A phenylalanine stands out from a helix of the target, with leucines nearby and a few charged side chains around them. This is the binding site on an Xre family antitoxin, part of a Streptococcus toxin-antitoxin system.

Target sequence: MLNKNNRIITPAVTSAADTLAELLAYHHINQGDFAERIGVSQKHVSDLLNRKKFLTADLAVRVEQVTGLSAEFLLRLDIAYKLAHHKENDSGHSDKFLQAYDWVV

The binder is a helical miniprotein of 89 residues. Every complex described here is a computed model, and every binding outcome is a prediction drawn from such models, not a measurement.

Starting binder sequence: SRPVVMAIAELLEKMGVSEENLEKIRGAETPPQLLVQAHVIIKDSPIPSVDESIQMTKDALKNADPDDVALITALEFVLSTLEGKKAAQ

The predicted pose of the binder on its target:
Amino acid sequence: MLNKNNRIITPAVTSAADTLAELLAYHHINQGDFAERIGVSQKHVSDLLNRKKFLTADLAVRVEQVTGLSAEFLLRLDIAYKLAHHKENDSGHSDKFLQAYDWVV
Amino acid sequence: SRPVVMAIAELLEKMGVSEENLEKIRGAETPPQLLVQAHVIIKDSPIPSVDESIQMTKDALKNADPDDVALITALEFVLSTLEGKKAAQ
């Protein structure tokens, strides 16, 4: 969805949460059952699915054991997601710190 | 997007995935749907040669536009799923 407040809208990048929500829906798994299987609270699962929290390595391994989705892949989705959404945060830090070393230019 | 969906469908077709399952891939409306459908189908389908399928996927990654993040993501997911299937043999 284009946002009129931005000149350029980066297309939505898939996160681990998006993929998990789709997989749970595909198999008709409720959040409470999933939480029990991976050893966290249902609130924690809700936070993951709403991107209030992201997978740790330990939890990603548990998710892989329960779902078959590669832990490495899920973590890579979240790296790409975080970087894409970081670029939307257009702060003007560069003038005071963030000076690149000479080998970058 | 439709080009990524169709590219994944074409790749799975070359792997020997049934037409019934290819239609599920073509029907994906969102990137997460595409990823989940591809994962389930590869995991549950008889793939005649997992090794050749891995090589096809690696070749597709080599030929992909390096700026096409969605396609690269989908291809890497397919590759990861195939490698898991091979390890289970």

The phenylalanine is target F73. Binder helix 5 meets it with T73 and F77, the latter also touching target L69, while binder E76 forms a salt bridge with target R76. Binder helix 3 supplies the rest: P32 lies against target T14 and D18, Q33 against E22, V36 against E22, L23 and Y26, H39 against L69, and V40 against Y26. Mutations always refer to the binder, and each trial is built on and compared with the current lead, initially this starting design.

## Trial 1: P32T

P32T gives a much poorer predicted binder. The proline rests on target T14 and D18, but the threonine variant cannot be placed on the target reliably, so its contacts are unknown. Proline restrains the backbone and often suits the first turn of a helix, which may be its value here.

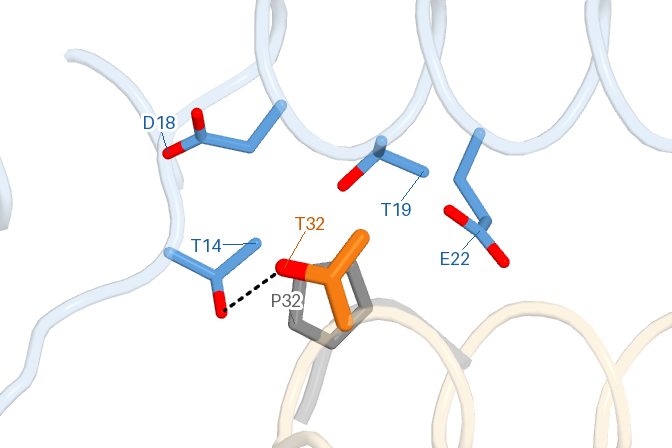
P32T beside target T14, D18, T19 and E22, with the old side chain in gray, the new one in orange and target residues in blue. The close-ups each come from a single predicted structure, whose polar contacts are dashed; the description keeps to bonds found in a majority of the models.

## Trial 2: E76A/F77E

With E76A/F77E, the design is a poorer predicted binder. Alanine cannot keep the salt bridge to target R76, and glutamate puts a charge where a ring lay against target L69 and F73. Either change could be costly, and the modelled arrangement is too uncertain to tell them apart.

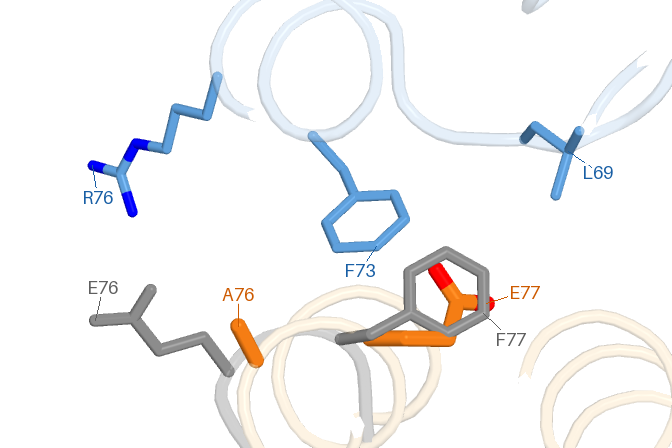
E76A and F77E with target L69, F73 and R76.

## Trial 3: Q33R/H39F

Q33R/H39F is a better predicted binder and becomes the current lead. Arginine keeps the glutamine's contact with target E22 and adds a salt bridge to it. At position 39, histidine reaches only target L69, whereas phenylalanine also meets L23 and G68. A larger, nonpolar ring plausibly suits this leucine-lined patch, though this trial alone cannot divide the credit.

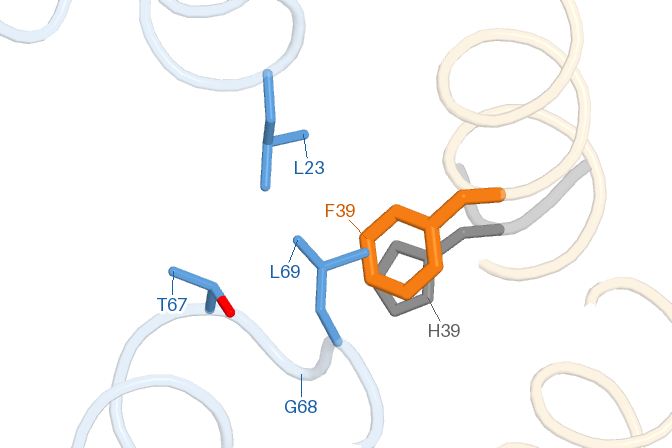
H39F with target L23, T67, G68 and L69.

## Trial 4: F39H/K58Q

F39H/K58Q makes a poorer predicted binder. Restoring histidine gives up target L23 and G68, leaving L69. Binder position 58, on helix 4, has no lasting contact with the target as either lysine or glutamine, so the lost phenylalanine is the likelier cause.

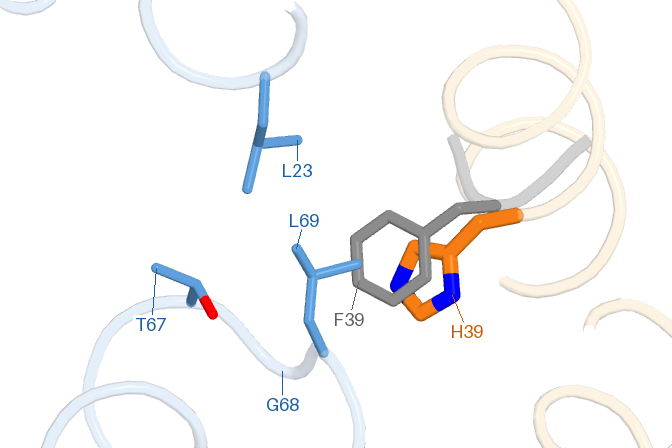
F39H with target L23, T67, G68 and L69.

## Trial 5: P32I/F77S

The pair P32I/F77S yields a much poorer predicted binder. Isoleucine retains the proline's contact with target D18 and adds E22. Serine still touches target F73 but falls short of L69, and binder T73 also parts from F73. Shrinking a large hydrophobic side chain to a small polar one probably loosens helix 5 against the target, although losing the proline may contribute too.

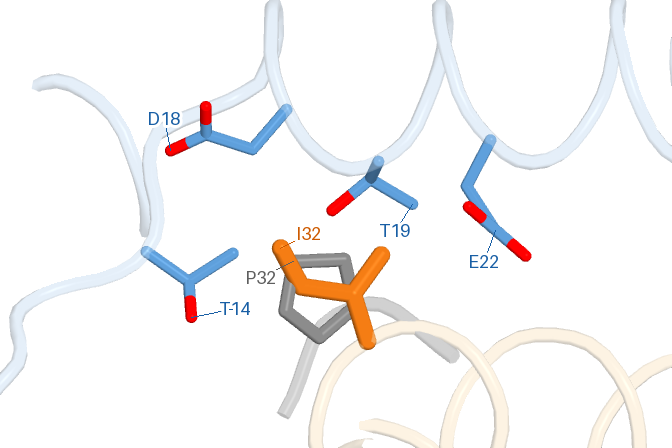
P32I with target T14, D18, T19 and E22.

## Trial 6: P31L/R33Q

P31L/R33Q gives a better predicted binder, and both mutations pass into the current lead. Proline 31 only grazes target T14, while the longer leucine settles against it. Glutamine 33 stays on target E22 without the salt bridge, and binder T73 loses contact with target F73.

The salt bridge is therefore dispensable in this combination. Leucine covering the nonpolar part of the threonine is a reasonable explanation for the gain, but neither mutation is tested alone.

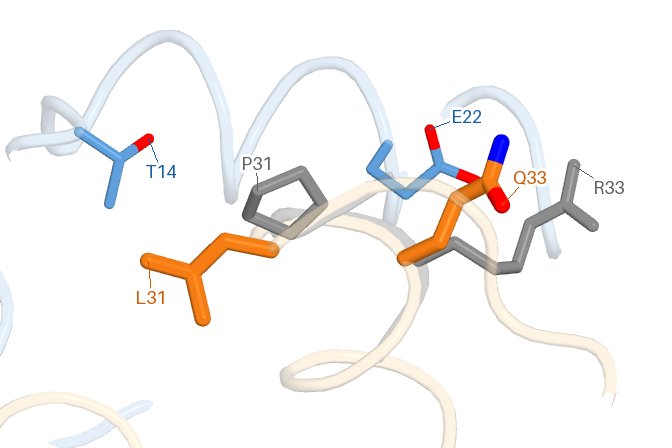
P31L and R33Q with target T14 and E22, the old binder superimposed on the new pose.

## Trial 7: F77Y

F77Y is a poorer predicted binder. Tyrosine keeps the phenylalanine's contacts with target L69 and F73 and extends to T19. The only chemical difference is a hydroxyl group, which may crowd the site or lose its water without gaining a hydrogen bond partner. Touching more of the target does not guarantee a better fit.

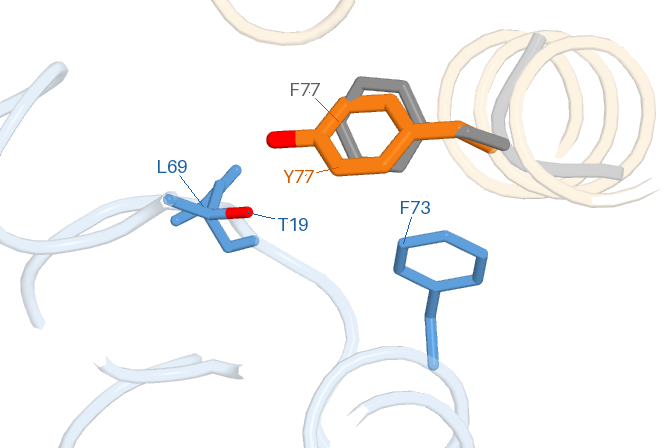
F77Y with target T19, L69 and F73.

## Trial 8: R2F/P32R

Introducing R2F/P32R produces a much poorer predicted binder. Position 2 makes no stable target contact before or after. Arginine 32 keeps the proline's contacts with target D18 and E22 and even forms a salt bridge with E22, so the contacts do not explain the loss. Threonine, isoleucine and arginine at position 32 all appear in much poorer designs, which suggests a role for the proline's rigid backbone, although only threonine is tested alone.

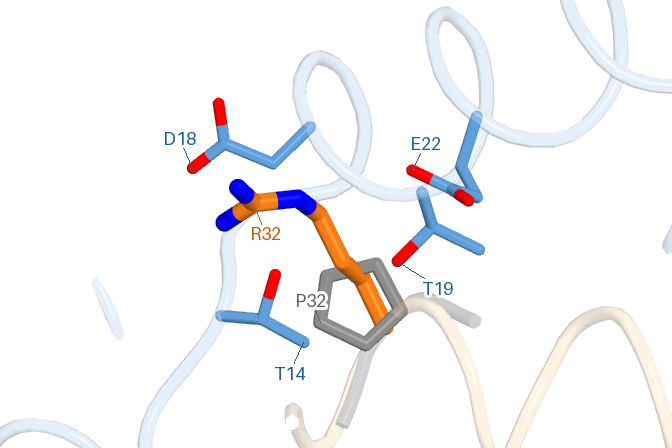
P32R with target T14, D18, T19 and E22.

## Trial 9: V36S

V36S leaves the design a poorer predicted binder. Valine nestles among target E22, L23 and Y26. Serine keeps E22 and makes a hydrogen bond to the backbone of L23, but gives up the packing against L23 and Y26. That bond apparently does not repay the lost nonpolar contact, perhaps because the hydroxyl bonds just as well to water.

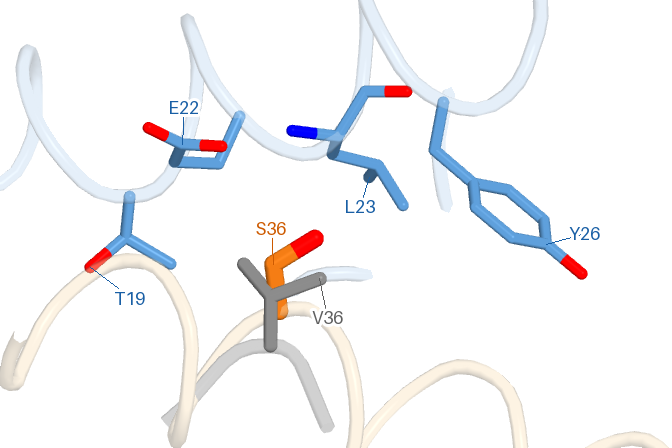
V36S with target T19, E22, L23 and Y26.

## Trial 10: F39H/F77V

F39H/F77V is a much poorer predicted binder. Histidine again loses target L23 and G68, and valine 77 keeps target F73 while losing L69. The drop is larger than with F39H/K58Q, hinting that valine, short and a weak helix former, adds a cost of its own. The two trials start from different leads, however, so the comparison is loose.

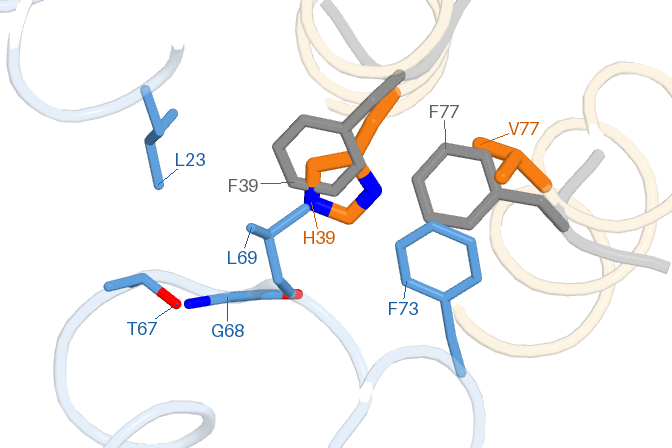
F39H and F77V with target L23, T67, G68, L69 and F73.

## Trial 11: S1F

S1F results in a poorer predicted binder. Neither serine nor phenylalanine at the binder's N terminus stays in touch with the target, and elsewhere binder S80 gains a hydrogen bond to target S70. These contacts offer no reason for the decline.

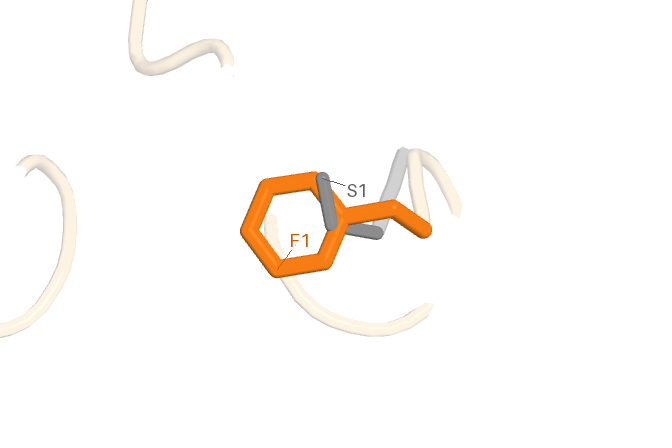
S1F with the old binder superimposed on the new pose and no target residue near enough to draw.

## Trial 12: L31Y/F39V

With L31Y/F39V, the design becomes a much poorer predicted binder. Tyrosine 31 keeps target T14 and reaches I9 and P11, while valine 39 holds L69 but loses L23 and G68. The whole binder shifts: its P32, A70 and E76 gain contacts with target T14, P11 and F73 respectively, and its F77 leaves target L69. The new contacts evidently do not compensate, but either mutation could be responsible.

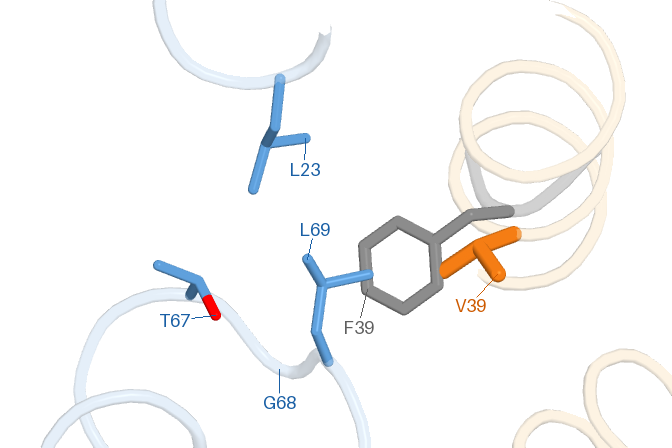
F39V with target L23, T67, G68 and L69.

## Trial 13: F39V

F39V alone is a much poorer predicted binder. Valine touches target L69 without spanning to L23 and G68, and a new contact between binder E76 and target F73 does not rescue it. This isolates position 39, showing that a large loss needs no help from L31Y. Since valine is itself nonpolar, the patch seems to require the reach of phenylalanine as well as its hydrophobicity.

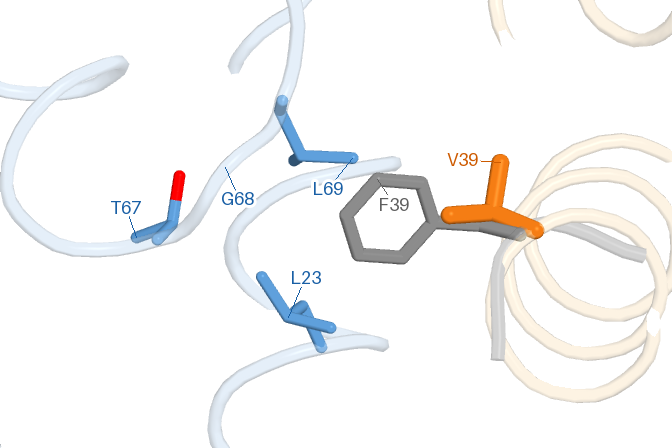
F39V beside target L23, T67, G68 and L69.

## Trial 14: E76L

E76L gives a poorer predicted binder. In the current lead the glutamate merely brushes target F73, and leucine makes fuller contact with that ring, so packing does not account for the result. Glutamate may offer a favorable charge near target R76, its salt bridge partner in the starting design, but that remains an inference.

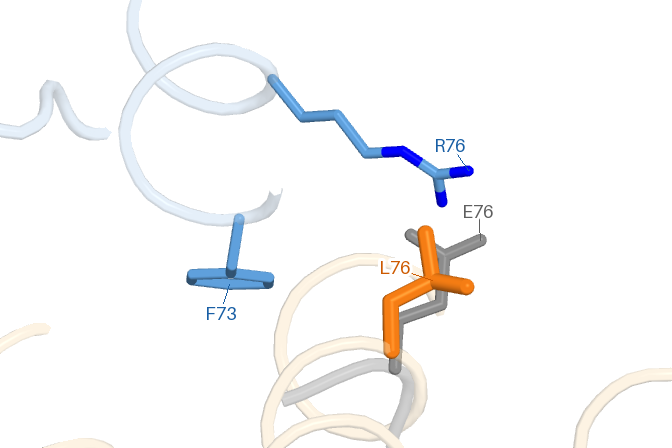
E76L with target F73 and R76.

## Trial 15: F77L

F77L makes a better predicted binder and is carried forward in the current lead. Leucine gives up target L69 but keeps F73, and binder T73 and E76 now close against F73 as well.

Serine and valine at position 77 also keep F73 and lose L69, yet occur in much poorer double mutants, without this gain by their neighbors. Leucine is hydrophobic, favors helices and is less bulky than an aromatic ring, so it may let helix 5 sit more snugly on the target's phenylalanine.

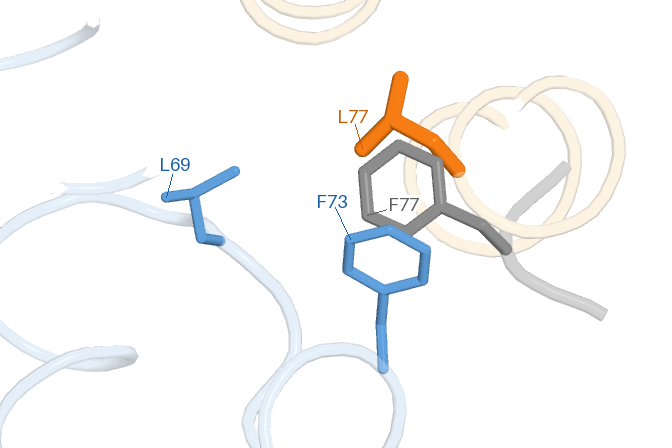
F77L with target L69 and F73.

## Trial 16: D67L

D67L is about as good a predicted binder as the current lead, which stays in place. This loop position has no persistent target contact as aspartate or leucine, consistent with an exchange of charge for hydrophobicity mattering little here.

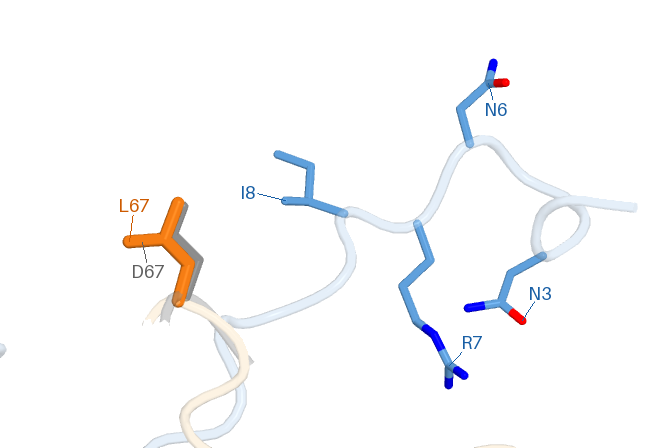
D67L with target N3, N6, R7 and I8.

## Trial 17: L35H/S80G

L35H/S80G yields a comparable predicted binder and is not carried forward. Leucine 35 only skims target T14, T19 and F73, whereas histidine hydrogen bonds to T19 and lies against target T19, F73 and L77. Serine 80 lightly touches target S70 and F73, and glycine retains just the light touch on S70.

Elsewhere, binder L31 gains target A12 and binder P32 gains T14. Binder T73 and E76, however, both leave target F73, with T73 moving to target L77. Gains along helix 3 may be offset by losses along helix 5.

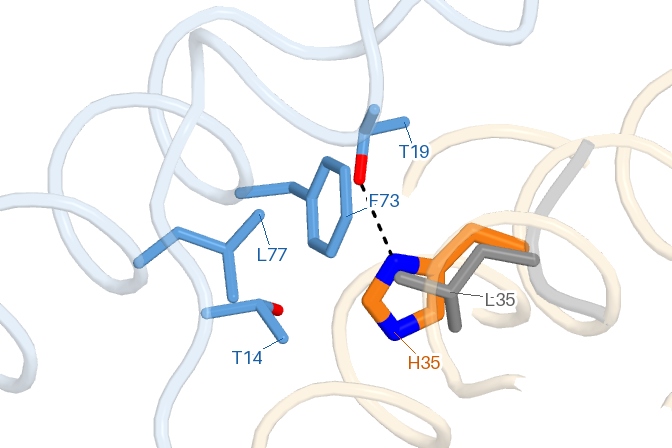
L35H with target T14, T19, F73 and L77.

## Trial 18: D67N

D67N is neither a better nor a poorer predicted binder to any clear degree, and the current lead is kept. Asparagine removes the charge while preserving the shape, and like aspartate it forms no lasting contact with the target. Together with D67L, this suggests a tolerant position.

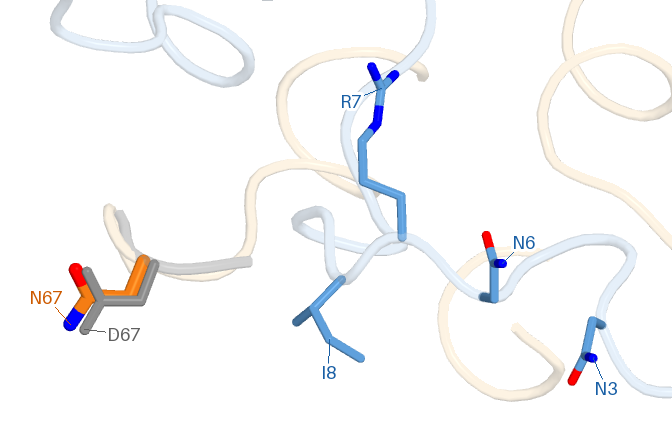
D67N with target N3, N6, R7 and I8.

## What the target wants

The best design overall comes from trial 15. It carries P31L/H39F/F77L relative to the start, with position 33 back at glutamine. It is a much better predicted binder than the starting design, and its interface is modelled with confidence.

Final binder sequence: SRPVVMAIAELLEKMGVSEENLEKIRGAETLPQLLVQAFVIIKDSPIPSVDESIQMTKDALKNADPDDVALITALELVLSTLEGKKAAQ

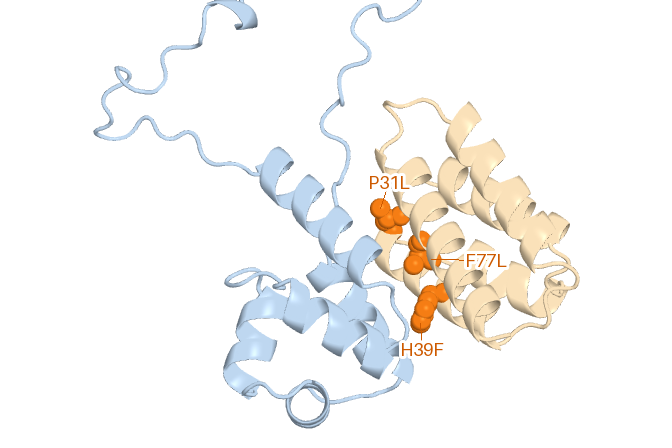
The final complex, with the target in pale blue, the binder in pale orange and the side chains changed by P31L/H39F/F77L as orange spheres.

The predictions favor a largely nonpolar face built from binder helices 3 and 5, with each side chain sized to its place. On helix 3, they favor phenylalanine at 39 to span target L23, G68 and L69, valine at 36 against target E22, L23 and Y26, and proline at 32 beside target D18 and E22. Leucine at 31 on target T14 and glutamine at 33 on target E22 are supported as a pair. Binder V40 rests on target Y26 but is never varied.

On helix 5, the predictions favor gathering binder T73, E76 and L77 around target F73. Position 77 does best with leucine, ahead of phenylalanine and then tyrosine, and position 76 does better with glutamate than with leucine.

They disfavor replacing binder P32, shrinking F39, making position 36 small and polar, or putting phenylalanine at the N terminus. Short or charged residues at 77 also look unfavorable, though that evidence comes from double mutants. An added salt bridge or hydrogen bond is no assurance of better predicted binding on this target, especially when it comes at the price of a well-fitted nonpolar side chain.